The target is a DUF1439 domain-containing protein from Pseudomonadota.

Target sequence: MTPMMSRRTALRTAFAAAVLPAASAWAGFNFFTNEYTATRAELQAQIERHFPVAQRYAEIFTVGLREPQLGLDARTNRAALTAVLSIASPLLQPAAIQGVVTVSSALKYDAATRTLRLDQPKAERLELQGITGRDAERLQQIGAVVAQELLRDQALRTFKPEELTVGRKTYEIGDITVVGDGIKVQLR

Starting binder sequence: EEESPEEREKRVILRILVPFYDMAEDSEDPDMRRRAFLIKDLLARADLTEEELEEFLREARERLAQ

Co-folded model of the target and the binder:
Amino acid sequence: MTPMMSRRTALRTAFAAAVLPAASAWAGFNFFTNEYTATRAELQAQIERHFPVAQRYAEIFTVGLREPQLGLDARTNRAALTAVLSIASPLLQPAAIQGVVTVSSALKYDAATRTLRLDQPKAERLELQGITGRDAERLQQIGAVVAQELLRDQALRTFKPEELTVGRKTYEIGDITVVGDGIKVQLR
Amino acid sequence: EEESPEEREKRVILRILVPFYDMAEDSEDPDMRRRAFLIKDLLARADLTEEELEEFLREARERLAQ
């Protein structure tokens, strides 16, 4: 019976228990399940590096996306990107139009570049500023086409080989699952 | 077989210009109607076959007539 010894012994015992390595001590990697989770914040930071994106069509339309915001829907296993869309042309009145577009997309893994990408993004919402009536309908058709083409195969996360390497084995990525706080990939 | 970059660009251009042409020809503004004429001229330069261009214009005119 050693009640007076318990404070220092308990602290040493608590420290010993507290220094045990956590099962998932590495960033995003779960050692017990061979799964890596890229958090929404990590994905957002990587996505931002690819923006703004712009394209010129028929030498008369300049279109662009900027300020991407990533959304994740675990119920449907889909990602969403909301961005500012711009459409400019000397043939438009007004010659430059802005709006906000949201696309949703399935996910795929491109093994050749080690990159998670959007797979067939679909424009779900498009809100154009300052345009009403039938012109708004037609410009929404244009904006939907543009957003889907600019975001085709859009990169979400590119893995370095060392991020997929545990010990001497470099893993391949299998299943991709959207979870509440990110995208989980299974290593195989 | 995979679509070439040139084929993709042509498809995207047509999908943009059809609704734009509809908007410009349906306008009460004479300047917008003049722009519709420029769109037809630009489509002729987009290296479409005559059949593709004629089909595109026929479809656009039919939609505008409705």

All structures and binding outcomes here are computed, and none has been tested experimentally.

Trial 1 makes three mutations in the binder: Arg15Lys, Arg35Val and Glu54Arg, one in each helix. Arg15 rests against target Val145, Arg35 against target Leu91, and Glu54 has no lasting contact. The variant is predicted to bind more strongly than the starting design. Lys15 keeps Val145, while Val35 and Arg54 stay off the target. Salt bridges appear elsewhere, from binder Glu3 to target Arg152 and from binder Arg61 to target Glu59. They may help, though no single mutation can take the credit. This variant becomes the working design.

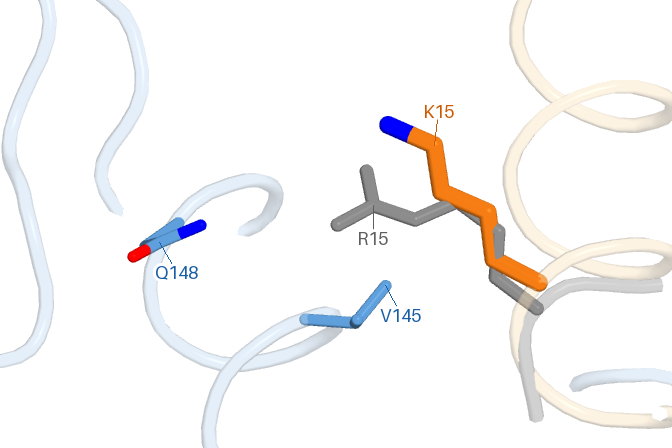
Arg15Lys beside target Val145 and Gln148, with the old side chain gray, the new one orange and target residues blue. Here and below, any dashes link polar atoms that lie close in one sampled model; the text goes by what most predictions agree on, which may be fewer bonds.

Trial 2 brings Val12Leu, Ile13Met and Leu64Phe. In the first helix, Val12 touches target Tyr57 and Glu149, and Ile13 touches target Tyr57 and Ala58. Leu64, in the third helix, meets target Leu91. The predicted outcome for binding is a decline. Phe64 keeps Leu91, but Leu12 holds only Glu149 and Met13 just grazes Ala58. Losing Tyr57 from both positions, along with the salt bridges of binder Glu3 and Arg11, may be the cost.

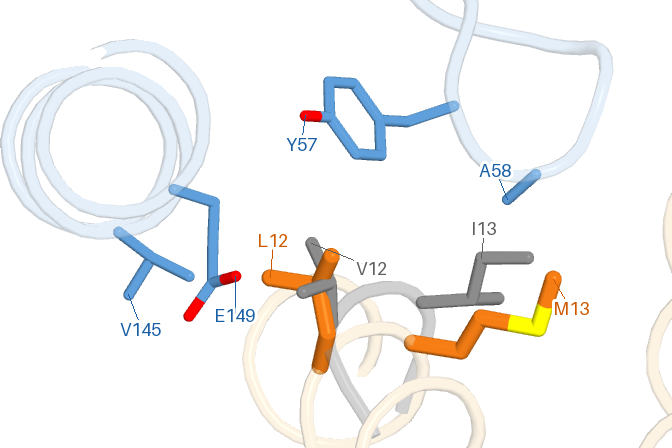
Val12Leu and Ile13Met with target Tyr57, Ala58, Val145 and Glu149.

Trial 3 pairs Ile13Glu with Met23Gln. Ile13 lies on target Tyr57 and Ala58, and Met23, further along the first helix, on target Asp135, Arg138 and Leu139. Compared with the working design, the pair produces far looser predicted binding. No reliable bound arrangement emerges. Both mutations put polar groups where greasy side chains packed, and either could be responsible.

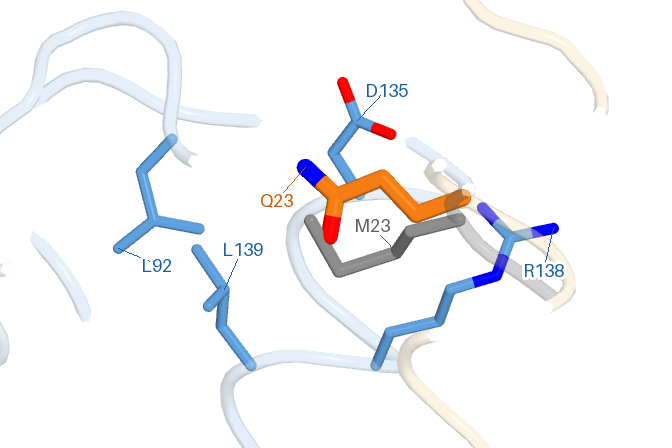
Met23Gln with target Leu92, Asp135, Arg138 and Leu139.

Trial 4 combines Lys15Glu, Phe20Leu and Arg61His. Lys15 touches target Val145, and Phe20 sits against target Ile60, Phe61 and Leu91. Arg61 lies along target Glu59 and Ile60, forming a salt bridge with the glutamate. The variant is expected to bind on par with the working design, which stays. Glu15 still touches Val145, Leu20 keeps Phe61 and Leu91, and His61 trades the salt bridge for a hydrogen bond to the Glu59 backbone. Much of the packing survives, which probably explains the tolerance.

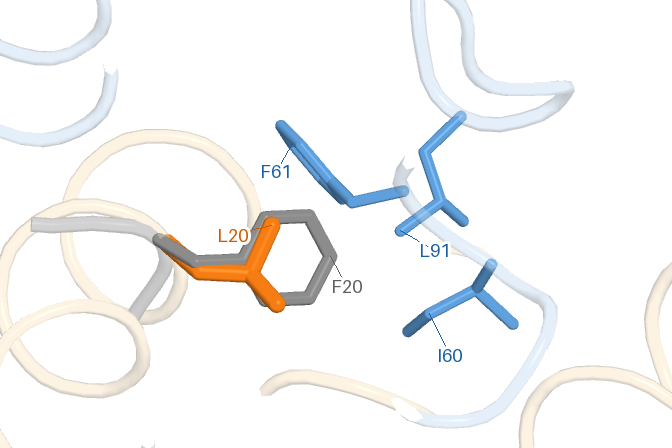
Phe20Leu with target Ile60, Phe61 and Leu91.

Trial 5 makes Pro19Gln, Phe20Ile and Met32Leu. Pro19 nestles against Arg138, Gln141 and Ile142 on a target helix. Phe20 covers target Ile60, Phe61 and Leu91, and Met32, in the second helix, also reaches Leu91. The modeled outcome is a steep decline in binding, with no dependable placement on the target. Isoleucine branches closer to the backbone than leucine and may fit position 20 poorly, but losing the compact proline could matter just as much.

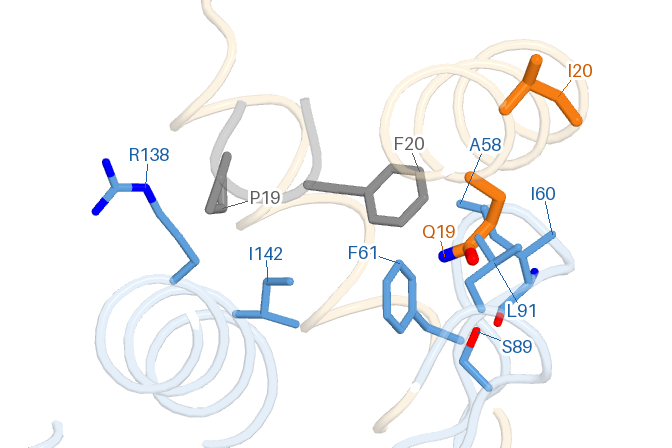
Phe20Ile and Pro19Gln, laid onto the earlier design's pose, near target Ile60, Phe61, Leu91, Arg138 and Ile142.

Trial 6 tries Val12Ala and Ile13Leu, at the neighbors that share target Tyr57 and also touch target Glu149 and Ala58, respectively. Against the working design, they give much looser predicted binding, and the complex is too uncertain to read contacts from. Both new residues are hydrophobic, so greasiness alone seems insufficient: shrinking one and reshaping the other may leave Tyr57 poorly covered.

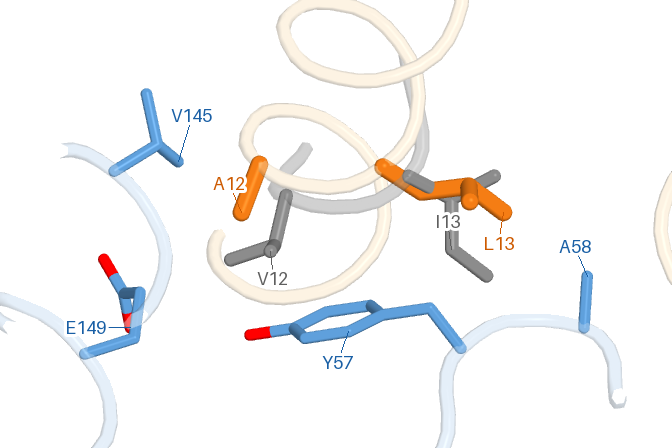
Val12Ala and Ile13Leu with target Tyr57, Ala58, Val145 and Glu149.

Trial 7 is a single mutation, Ile16Tyr. Ile16 points from the first helix into a hydrophobic cluster formed by target Tyr57, Phe61, Ile142 and Val146. This variant is predicted to bind far more weakly than the working design. It finds no convincing position on the target, likely because the ring and its hydroxyl are too bulky for a space that suits isoleucine.

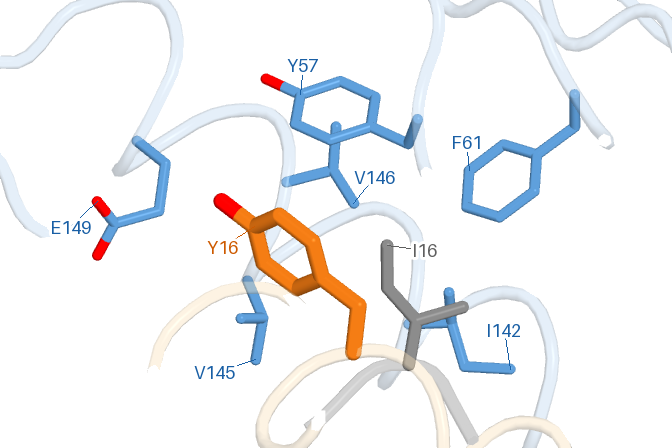
Ile16Tyr among target Tyr57, Phe61, Ile142, Val145, Val146 and Glu149.

Trial 8 changes the same residue, in the same cluster, with Ile16Val. The computed outcome for binding is a decline. Val16 retains target Ile142 but no longer reaches Tyr57, Phe61 or Val146, and binder Glu3 and Arg11 lose their salt bridges. Valine is only one carbon smaller, so together with the tyrosine result this suggests a pocket with a narrow size preference.

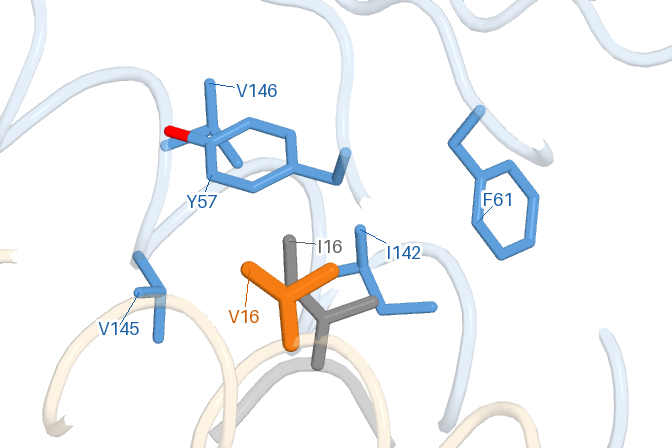
Ile16Val among target Tyr57, Phe61, Ile142, Val145 and Val146.

Trial 9 combines Arg8Asn, Val12Leu and Asp22Asn, all in the first helix. Arg8 forms a salt bridge with target Glu149, close to the like charge of target Arg152. Val12 touches target Tyr57 and Glu149, and Asp22 lies against target Arg138. Relative to the working design, predicted binding is far looser, with no trustworthy complex. The asparagines each remove a charge that complemented the target, a plausible cause that this trial cannot isolate.

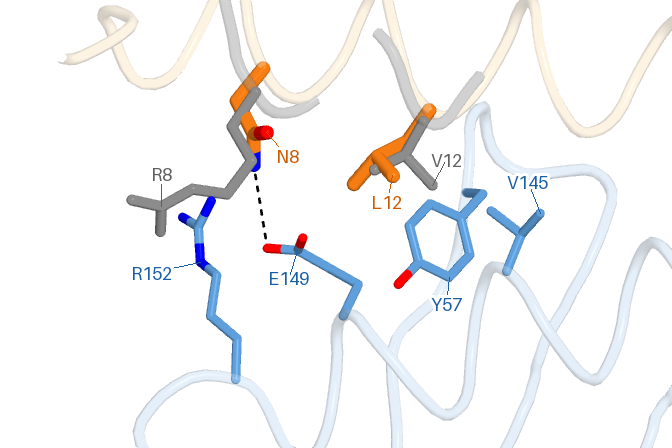
Val12Leu and Arg8Asn with target Tyr57, Val145, Glu149 and Arg152.

Trial 10 brings Arg11Lys, Met32Phe and Leu57Phe. Arg11 pairs with target Glu149, Met32 touches target Leu91, and Leu57, in the third helix, touches target Ala58. The variant is expected to bind about as well as the working design, and is not kept. Phe32 holds Leu91, and Phe57 extends its reach to target Ile60, Phe61 and Leu91. However, Lys11 lets go of the target, and binder Glu3 and Arg61 lose their salt bridges. The gains and losses may cancel.

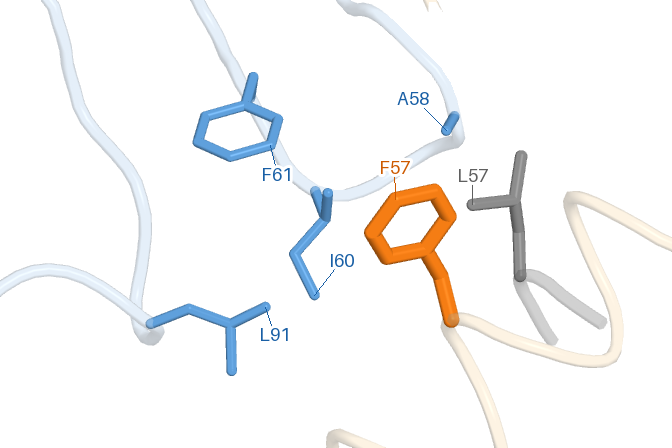
Leu57Phe with target Ala58, Ile60, Phe61 and Leu91.

Trial 11 makes Arg8Val, Met23Tyr and Met32Asn. Arg8 pairs with target Glu149, Met23 lies across target Asp135, Arg138 and Leu139, and Met32 meets target Leu91. The predicted outcome is a severe decline in binding, and the binder's position becomes uncertain. A lost salt bridge, a rigid ring in place of a flexible chain, and a polar amide beside Leu91 are all possible reasons.

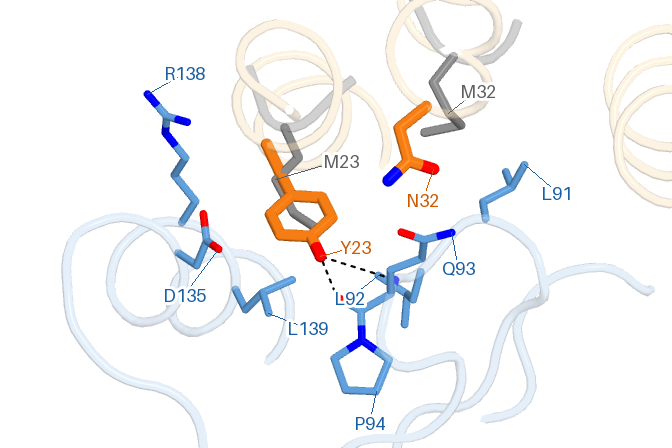
Met23Tyr and Met32Asn near target Leu91, Leu92, Asp135, Arg138 and Leu139.

Trial 12 tests Asp26Pro and Leu64Met. In the working design, Asp26 only brushes target Arg134 from the end of the first helix, and Leu64 touches target Leu91. The mutations produce roughly equivalent predicted binding, so the working design stands. Pro26 and Met64 keep the same contacts, and small additions elsewhere, including a backbone hydrogen bond from binder Asp22 to target Arg134, bring no clear benefit. These peripheral positions appear forgiving.

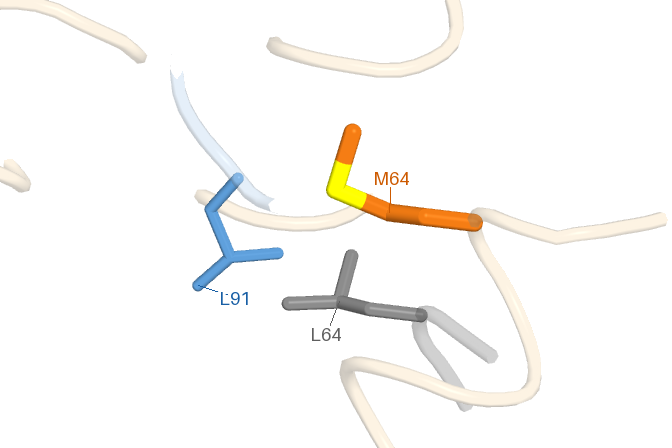
Leu64Met beside target Leu91.

Trial 13 is Phe20Lys alone, replacing the ring that sits against target Ile60, Phe61 and Leu91. The variant is predicted to bind much more weakly than the working design, and no credible complex forms in the model. Lysine would bring a charge into an oily patch with nothing to pair with, which probably explains why it fares so differently from leucine.

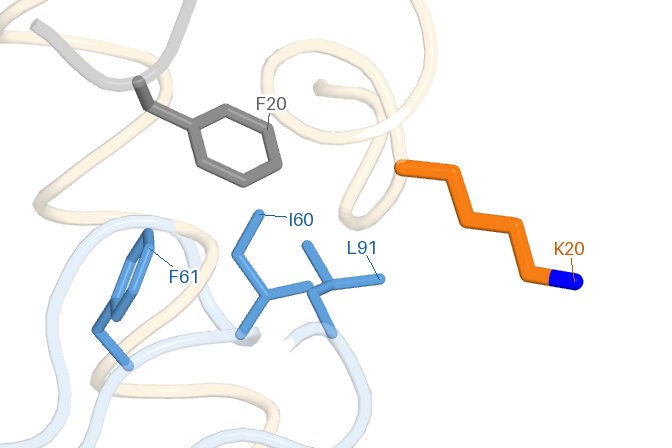
Phe20Lys, laid onto the earlier design's pose, with target Ile60, Phe61 and Leu91.

Trial 14 introduces Leu14Arg in the first helix and Glu55Arg in the third. Neither original residue has a persistent contact with the target. The predicted outcome for binding is an improvement. The arginines stay off the target too, so direct contacts do not explain it. Elsewhere, binder Arg8 and Glu9 gain hydrogen bonds to the backbone of target Glu149 and Ala58, respectively, while binder Arg61 releases target Glu59. The added positive charge may act indirectly. Both mutations join the working design.

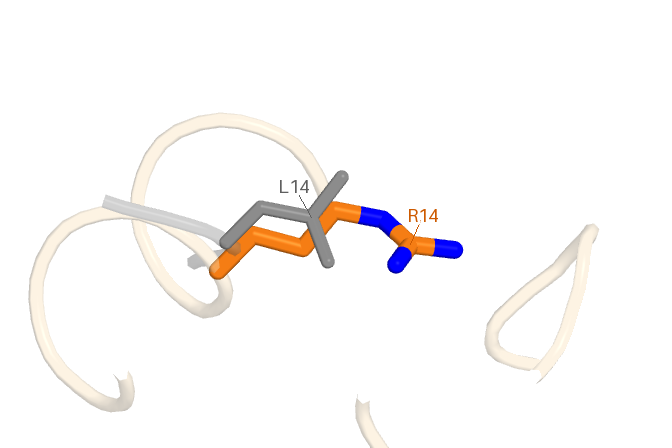
Leu14Arg, with no target residue near enough to be drawn.

Trial 15 pairs Glu9Asp with Met23Ala. Glu9 makes that hydrogen bond to target Ala58, and Met23 rests on target Asp135, Arg138 and Leu139. Compared with the new working design, predicted binding is far looser, and the model cannot place the binder reliably. Both side chains get shorter and may fall short of their partners. Met23 has been replaced in each of several sharp declines, though never alone.

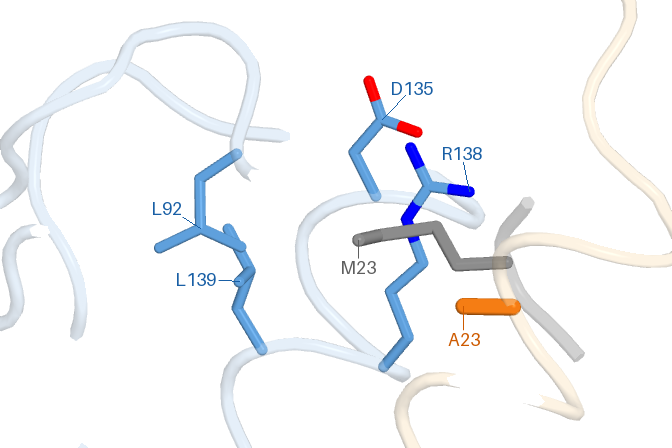
Met23Ala with target Leu92, Asp135, Arg138 and Leu139.

Trial 16 makes Val12Leu by itself, where the valine touches target Tyr57 and Glu149. The variant is predicted to bind more strongly than the working design, and is carried forward. Leu12 touches only Glu149, the new hydrogen bonds of binder Arg8 and Glu9 disappear, and so does the salt bridge of binder Arg11. The contacts therefore do not account for the gain, though leucine's greater liking for helices might contribute. Its poor showing in trials 2 and 9 may reflect the accompanying mutations or the earlier background.

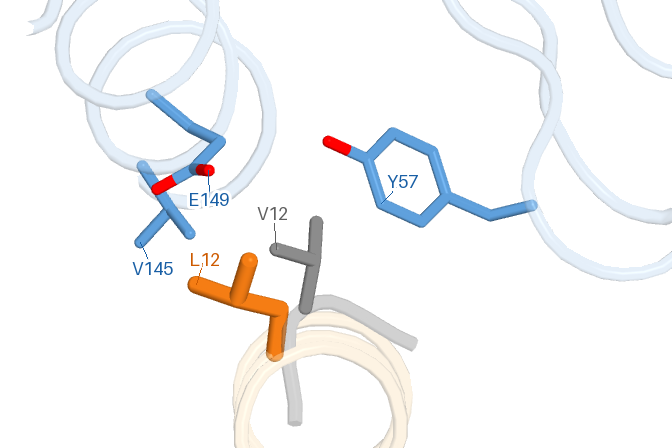
Val12Leu with target Tyr57, Val145 and Glu149.

That variant is the best overall, with far better predicted binding than the start and a confidently modeled interface. It carries Val12Leu, Leu14Arg, Arg15Lys, Arg35Val, Glu54Arg and Glu55Arg.

Final binder sequence: EEESPEEREKRLIRKILVPFYDMAEDSEDPDMRRVAFLIKDLLARADLTEEELRRFLREARERLAQ

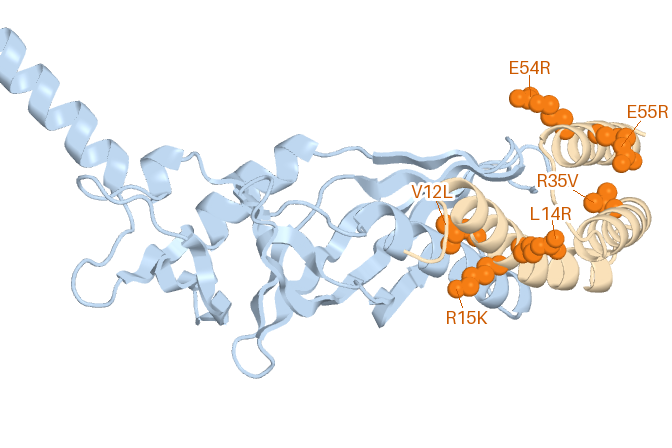
The final complex, with the target pale blue, the binder pale orange and side chains that differ from the start as orange spheres.

So what does this target want? The predictions favor a binder whose first helix presents a well-fitted hydrophobic face. Position 16 calls for isoleucine among target Tyr57, Phe61, Ile142 and Val146. Position 20 needs a sizable nonpolar side chain against target Phe61 and Leu91, with phenylalanine retained and leucine apparently tolerated. Leucine is preferred to valine at 12 in the final setting. Ile13, Pro19 and Met23 look worth keeping, although they were only changed alongside other residues.

Around that face, the models favor complementary charges: binder Arg8 for target Glu149, and binder Asp22 and the more replaceable Asp26 near target Arg138 and Arg134. The third helix adds hydrophobic cover for target Ile60 and Leu91 through binder Phe56, Leu57, Ala60 and Leu64. Arginines away from the interface accompany predicted gains, for unclear reasons. What the predictions argue against is a charge at position 20, a larger or smaller side chain at 16, and, more tentatively, polar replacements elsewhere on the hydrophobic face.